# DUF2844 domain-containing protein: minibinder design notes

The target is a DUF2844 domain-containing protein from Hyphomicrobiales, and the binder is an 87-residue minibinder.

Target sequence: MGRLAAASMGWVLLAAGVAPLPARAQSPDPVRALSSLAPEIMFVRATGTWTTGEREGTSRIVLLRSGSPDGAQRLFVQWLNRPDAASGRPAIAATEEIPEVFDWRVGIEDYRVEPEANGARVVIDGRIIGTGRSRRYVLAIGPPGEVSFSALR

Starting binder sequence: GTLIVRVHIPLDEDVEEFAVSQKVEPEDPNEPPIFVRAQVELEPDGVTIRVFVRRGNGTPVEVKFKAKVDRTPEALDLELEVEVPDQ

A model of the two together, with the target as the first chain:
Amino acid sequence: MGRLAAASMGWVLLAAGVAPLPARAQSPDPVRALSSLAPEIMFVRATGTWTTGEREGTSRIVLLRSGSPDGAQRLFVQWLNRPDAASGRPAIAATEEIPEVFDWRVGIEDYRVEPEANGARVVIDGRIIGTGRSRRYVLAIGPPGEVSFSALR
Amino acid sequence: GTLIVRVHIPLDEDVEEFAVSQKVEPEDPNEPPIFVRAQVELEPDGVTIRVFVRRGNGTPVEVKFKAKVDRTPEALDLELEVEVPDQ
């Protein structure tokens, strides 16, 4: 008796019995995506939206520990395109390092994101590595590739 | 060649140092964009400026430039004529 009951087998194979809970694993697979994050990443934070010509999307900041003994950090801004209607997937439009975070020995301790109409302003409370002096910084994020970084008194 | 880059930085906060990057699209769409980064230190009696240029994902290099600086209590405006290395 090939009771496979082909109908039953077909149903069972597509049936949720073997699928993980699909709400969180729709696509991409969230467990695999999370496992691919480099452990050097200290945080990822969405910041704002952007529009340039007919293109649009979002921005985010990514902070990495550099692995150096003094705890130096590296800060990046990434711009993502709006998800393609056909694929539903966002793509990275640009990535820019803020080299002054490493070069000026900024230890980022806290931040606040202030979204703007075409970009974002990130207020950063930091500490100069080595001296321990507290300092405030402002990262202004514009369209892809356009950033500024200020150190305040 | 040379590029003209204009930078406007509001000084409504007590800014001591800042850096700004701008993307310059090439005339030839087959060439990579050029990114110009200016680093500025503000002092009571002047400003110190360094300028770096990067093609696409290449290595930034520090470059020569000429600057017009207009500083008011409310803002710093720079017009930079930046030398772009051929390679």
């Amino acid at each position: 008796m090939g009771r496979l009951a082909a109908a039953s087998m077909g149903w069972v194979l597509l049936a949720a019995g073997v699928a993980p809970l699909p709400a969180r694993a729709q696509s991409p697979d969230p467990v695999r995506a999370l496992s691919s994050l480099a452990p050097e990443i200290m945080f990822v934070r969405a910041t704002g939206t952007w529009t340039t010509g007919e293109r649009e999307g979002t921005s985010r900041i990514v902070l990495l520990r550099s692995g150096s003994p003094d705890g130096a950090q590296r800060l990046f801004v990434q711009w993502l395109n709006r998800p393609d209607a056909a694929s539903g997937r966002p793509a990275i439009a640009a990535t820019e390092e803020i080299p002054e975070v490493f070069d000026w020995r900024v230890g980022i301790e806290d931040y606040r994101v202030e979204p703007e109409a075409n970009g974002a302003r990130v207020v950063i409370d930091g500490r100069i590595i080595g001296t321990g002096r507290s300092r405030r910084y402002v990262l202004a994020i514009g369209p892809p590739g356009e950033v500024s970084f200020s150190a305040l008194r | 060649g040379t590029l003209i880059v204009r930078v406007h930085i509001p000084l409504d906060e007590d800014v001591e140092e800042f850096a700004v990057s701008q993307k310059v699209e090439p005339e030839d769409p087959n060439e990579p964009p050029i990114f110009v980064r200016a680093q500025v230190e503000l002092e009571p009696d002047g400003v110190t400026i360094r300028v770096f240029v990067r093609r696409g994902n290449g290595t930034p290099v520090e470059v020569k430039f000429k600057a017009k600086v207009d500083r008011t209590p409310e803002a710093l405006d720079l017009e930079l004529e930046v030398e772009v290395p051929d390679q």

Every structure here is a computed model, and every effect is a model's judgment of the predicted interface; nothing was measured in a laboratory.

## 1. E16Q

This edit replaced a negatively charged residue in the binder's strand 2 with its neutral, similarly sized counterpart. Predicted binding was reduced. E16 had formed salt bridges with the target's R133 and R135 and packed against L152 and R153. Q16 kept the backbone hydrogen bond with A151 and the contact with R153, but offered R135 only a hydrogen bond and lost R133 and L152. The likely reason is the lost negative charge in a patch rich in target arginines. The running best remained the starting design.

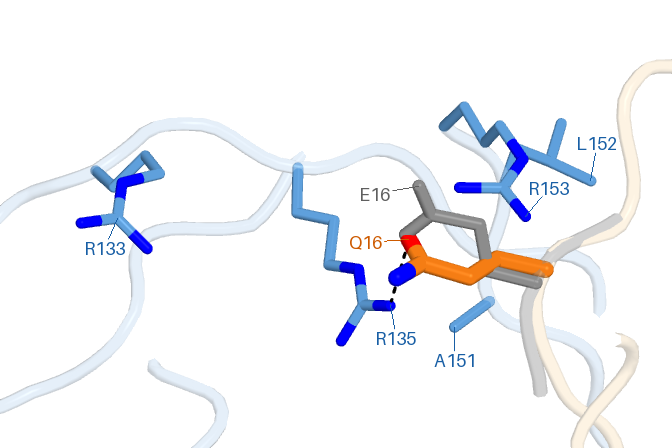
Close-up of E16Q, with the old side chain in gray, the new one in orange and target residues including R133, R135 and R153 in blue. In every panel, a dashed line is a polar contact in that particular model; the text follows the consensus of the predictions, so the two can differ.

## 2. R37Q

Here a positively charged residue in the binder's strand 3 became a neutral, polar one. The mutant scored far below the running best, which stayed in place. R37 had packed on the target's P99 and formed a salt bridge with E100. With Q37, the model could no longer place the binder confidently, so there are no new contacts to interpret. Glutamine cannot supply the positive charge that E100 had been paired with, which probably contributed to the loss.

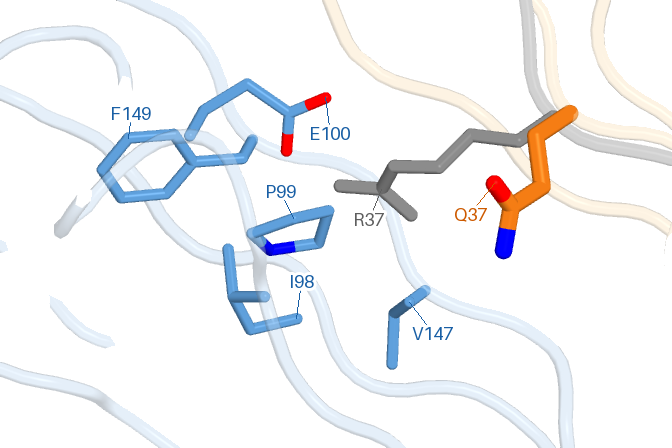
Close-up of R37Q, the variant laid onto the earlier design's pose, with target residues including P99 and E100.

## 3. F35H and Q39Y

Two strand 3 residues of the binder changed together: F35 to histidine and Q39 to tyrosine. Predicted affinity fell sharply, and the running best was kept. F35 had packed on the target's E96, while Q39 had packed on E100 and hydrogen-bonded to it. The double mutant had no reliable predicted placement on the target. Both edits altered side chains that had been in contact, so either could be responsible, and the pair does not show which.

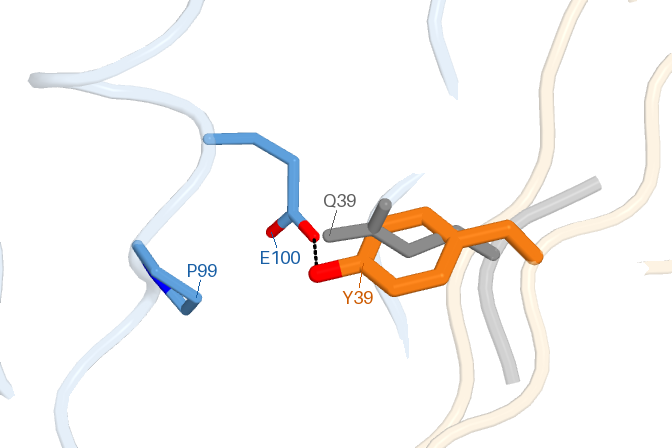
Close-up of Q39Y, with the target's P99 and E100.

## 4. D14N and A19M

This mutant combined a loop edit, D14N, with a larger hydrophobic side chain in strand 2, A19M. It was predicted to bind more weakly than the running best and was not carried forward. N14 kept D14's backbone hydrogen bond and packing with the target's R153. M19 kept the backbone hydrogen bond with F149 and the contact with E100, and added one with I98. The contacts therefore do not explain the drop. Losing a negative charge beside R153 may have mattered, but the two edits cannot be separated.

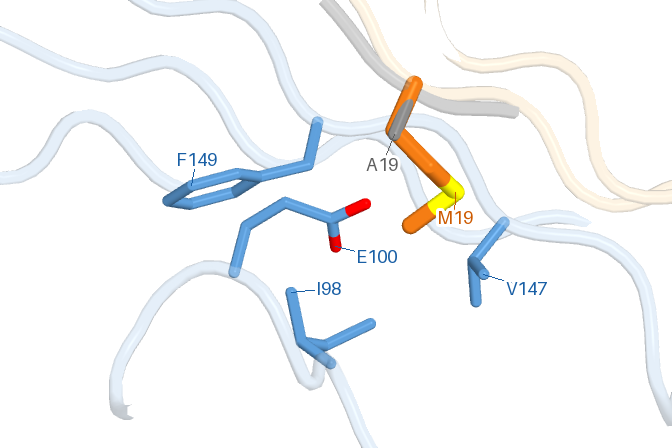
Close-up of A19M, with target residues including I98, E100 and F149.

## 5. V20S

In the binder's strand 2, a hydrophobic valine gave way to a small, polar serine. Predicted binding was greatly improved, and V20S became part of the running best. V20 had packed on the target's S148, and S20 did the same, so the listed contacts do not account for so large a gain. One plausible inference is that a polar side chain is better matched to the target's serine than a greasy one.

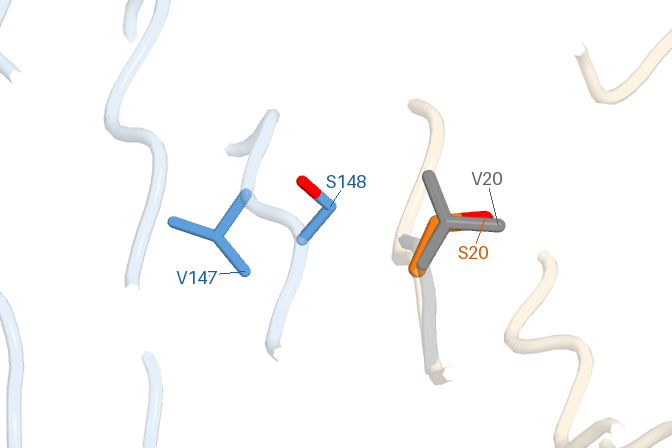
Close-up of V20S, with the target's V147 and S148.

## 6. R37D

The strand 3 arginine was edited again, this time to a residue of opposite charge. The mutant was predicted to bind much more weakly, and the running best did not change. In that design, R37 still packed on the target's P99 and paired with E100. D37 left the model without a dependable pose. Placing a negative charge where the binder had faced the negative E100 would be expected to cause repulsion rather than attraction.

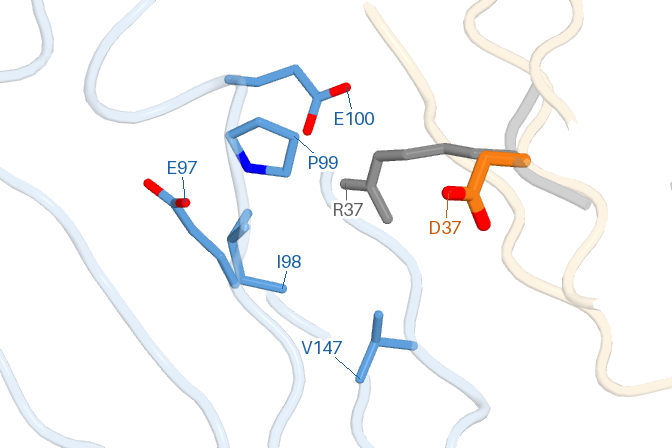
Close-up of R37D, the variant laid onto the earlier design's pose, with target residues including E97, P99 and E100.

## 7. E13Q and F18I

One edit neutralized a loop glutamate of the binder, and the other swapped an aromatic residue in strand 2 for isoleucine. Together they scored far below the running best, which was retained. Q13 still packed on the target's L152, but replaced E13's salt bridge with R121 by a hydrogen bond. I18 kept F18's contact with S148 and added S150, while the binder's S20 lost its own contact with S148. The weakened charge pairing at R121 may be part of the cause, though F18I's share is unknown.

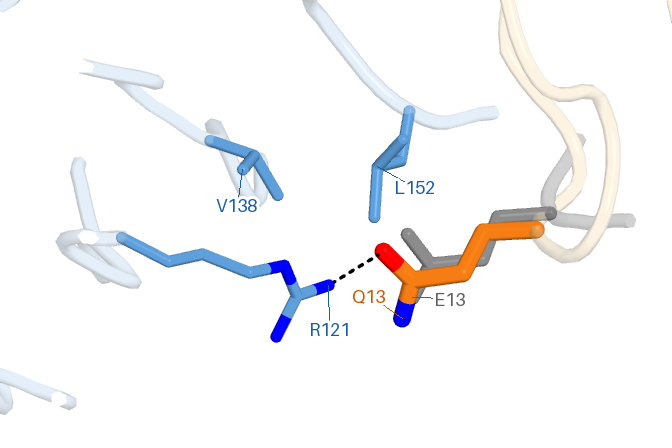
Close-up of E13Q, with the target's R121, V138 and L152.

## 8. A19L and R37M

This mutant enlarged A19 in strand 2 to leucine and turned R37 in strand 3 into uncharged methionine. Predicted affinity was far lower, so neither edit was adopted. A19 had packed on the target's E100 and shared a backbone hydrogen bond with F149; R37 had touched P99 and formed a salt bridge with E100. No trustworthy pose was predicted for the mutant. Loss of R37's positive charge is a likely contributor, in line with R37Q and R37D, but the effect of A19L remains unresolved.

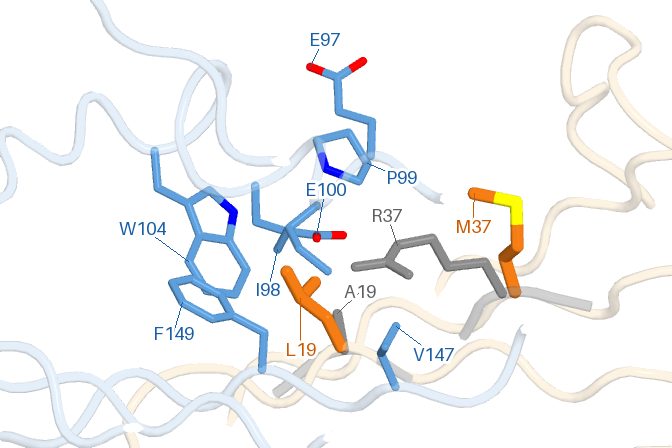
Close-up of A19L and R37M, the variant laid onto the earlier design's pose, with target residues including P99, E100 and F149.

## 9. V15Y and S21V

A loop valine became a larger aromatic residue, and a strand 2 serine became valine. Predicted binding was essentially unchanged, and the running best stayed as it was. Y15 kept V15's packing on the target's L152, added S150, and made a hydrogen bond to R153 through its own backbone. V21 preserved the backbone hydrogen bond with V147. Elsewhere, the binder's F18 gained packing on S150 and R37 reached the backbone of E97, but E13 lost its salt bridge with R121. These gains and losses may have offset one another.

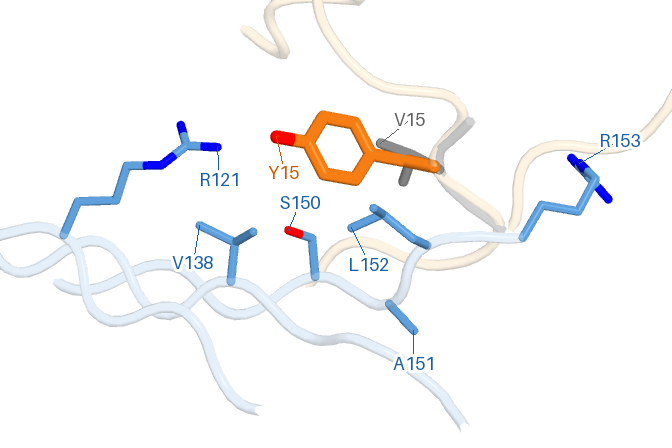
Close-up of V15Y, with target residues including S150, L152 and R153.

## 10. D14T and F35W

The loop aspartate became a neutral threonine, while the strand 3 phenylalanine became a bulkier tryptophan. The mutant scored below the running best and was set aside. T14 retained only the backbone hydrogen bond with the target's R153, losing D14's packing and salt bridge. W35 packed on G145 instead of E96. Removing the negative charge opposite R153 is a reasonable explanation for some of the loss, but the contribution of F35W cannot be isolated.

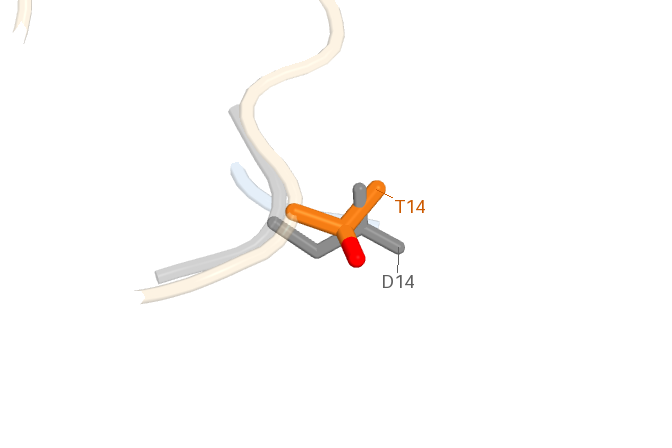
Close-up of D14T, with the old binder laid onto the new pose and no target residue close enough to be drawn.

## 11. V15E and S20F

One edit put a negative charge at a hydrophobic loop position, and the other replaced the small S20 in strand 2 with a large aromatic residue. Predicted affinity fell by a wide margin, leaving the running best in place. V15 had packed on the target's L152, and S20 on S148. The model gave no firm placement for the double mutant. A charged side chain is a poor match for L152, and a bulky hydrophobic one a poor match for S148, but their separate effects are unknown.

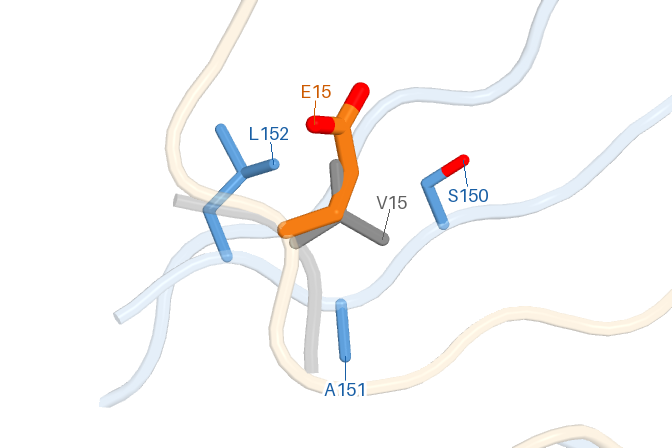
Close-up of V15E, with the target's S150, A151 and L152.

## 12. D14E and E17Y

This mutant lengthened the loop's acidic side chain and replaced a strand 2 glutamate with tyrosine. It was predicted to bind more tightly, and both edits entered the running best. E14 kept all of D14's interactions with the target's R153: backbone hydrogen bond, packing and salt bridge. Y17 gave up E17's salt bridge with R135 but kept packing on W104 and the backbone hydrogen bond with A151, adding packing and a hydrogen bond with E100. Contacts from the binder's V15, A19 and Q39 were lost. Tyrosine's aromatic ring probably suits W104, though the gain belongs to the pair.

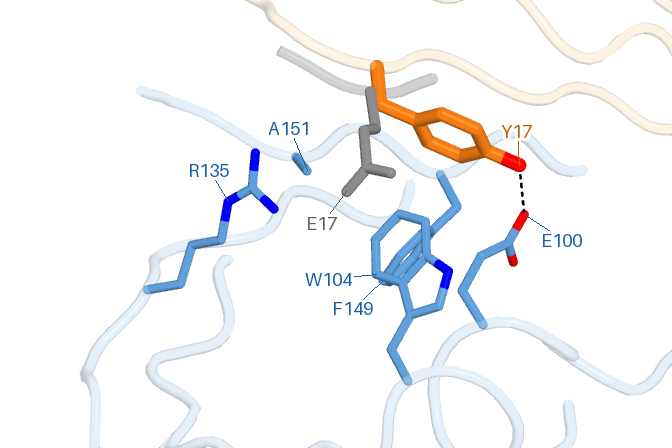
Close-up of E17Y, with target residues including E100, W104 and R135.

## 13. S21E

A small, neutral residue in the binder's strand 2 became a negatively charged one. The predicted affinity was about the same, and the running best was not replaced. E21 kept S21's backbone hydrogen bond with the target's V147, but brought its charge close to that of E96. The maintained backbone contact may explain why this unfavorable approach had no clear net effect.

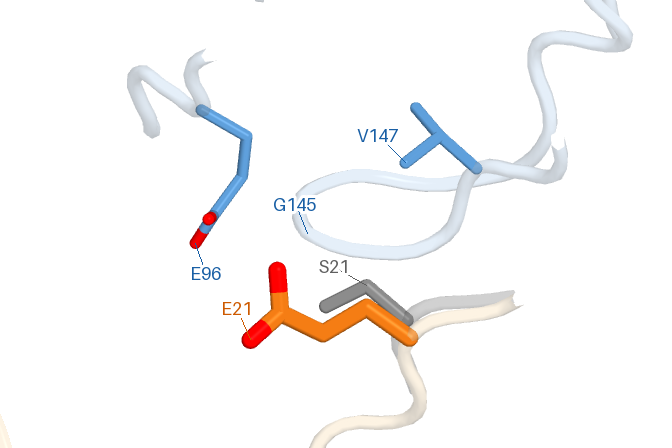
Close-up of S21E, with the target's E96, G145 and V147.

## 14. S21G and R54H

S21 lost its side chain altogether, and R54 in strand 4 became histidine. Predicted binding was reduced, so the running best was kept. G21 preserved the backbone hydrogen bond with the target's V147. H54, however, made only marginal contact with E96, where R54 had formed a salt bridge, and the binder's S20 no longer packed on S148. The weaker partner for E96 is a likely factor, although the pair does not isolate it.

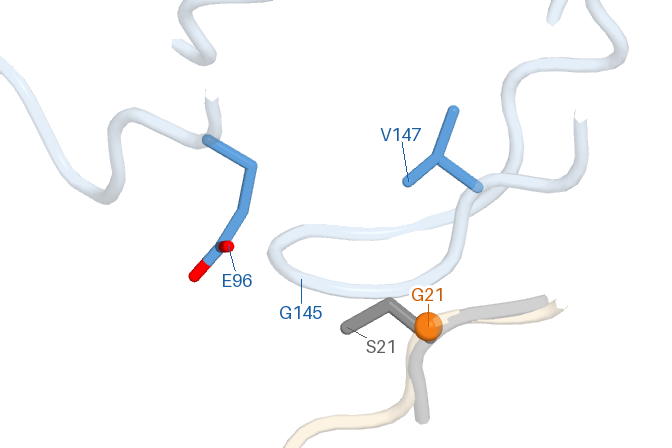
Close-up of S21G, with the target's E96, G145 and V147.

## 15. F18H and F35M

Two aromatic residues were changed: F18 in strand 2 to histidine and F35 in strand 3 to flexible methionine. The mutant scored above the running best and replaced it. F18 had packed on the target's S148; H18 instead formed a hydrogen bond to S150. F35 had made only slight contact with E96 and G145, while M35 packed on both. A polar side chain beside serine and a closer hydrophobic fit are both plausible benefits, but their shares are unknown.

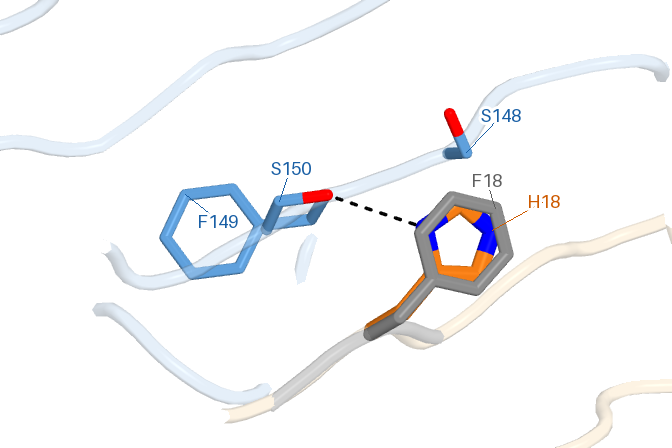
Close-up of F18H, with the target's S148, F149 and S150.

## 16. R54V

The strand 4 arginine was replaced by a shorter, uncharged valine. This mutant was predicted to bind more weakly, and the running best stood. R54's salt bridge with the target's E96 disappeared, with no steady contact from V54 in its place, and the binder's M35 lost its packing on G145. The simplest inference is that this position benefits from a positive charge facing E96.

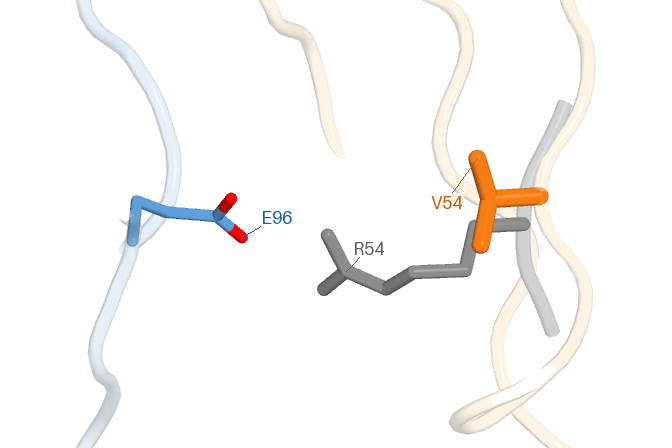
Close-up of R54V, with the target's E96.

## Overall best

The overall best was the mutant from trial 15, which carried D14E, E17Y, F18H, V20S and F35M. Its predicted binding was far better than the starting design's, and its interface was modelled with confidence.

Final binder sequence: GTLIVRVHIPLDEEVEYHASSQKVEPEDPNEPPIMVRAQVELEPDGVTIRVFVRRGNGTPVEVKFKAKVDRTPEALDLELEVEVPDQ

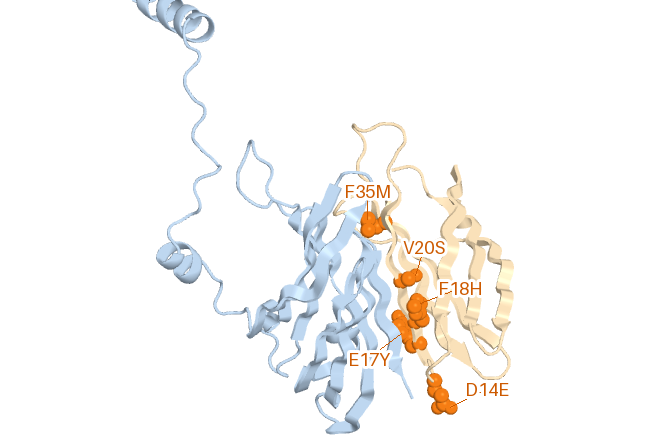
The whole final complex, with the target in pale blue, the binder in pale orange and the side chains that differ from the start shown as orange spheres.

## What this target wants from a binder

The predictions favor matching charge along two parts of the site. Toward the target's arginines, the binder wants acidic side chains: E16 for R135, E13 for R121 and an acidic residue at 14 beside R153. Only the case for E16 rests on a single edit; those for 13 and 14 come from pairs. Toward the target's acidic residues, it wants arginine: R37 for E100 and R54 for E96. Every replacement tried at these two positions lowered predicted binding, and R37 was especially sensitive.

Strand 2 carries much of the interface through backbone hydrogen bonds with the target's V147, F149 and A151. Beside the target's serines, the predictions favor a small polar residue at 20 and are compatible with histidine at 18. Position 21 tolerated a charge, while position 19 is best left as alanine, since both larger replacements came in losing pairs. Tyrosine at 17 and methionine at 35 look suitable near W104 and G145 respectively, again with credit shared.

What to avoid most clearly is neutralizing or reversing R37. Removing the charge at E16 or R54 is also disfavored. More tentatively, avoid a charge at 15 near L152, a bulky aromatic at 20, and changes to Q39, whose only replacement was tested alongside another edit.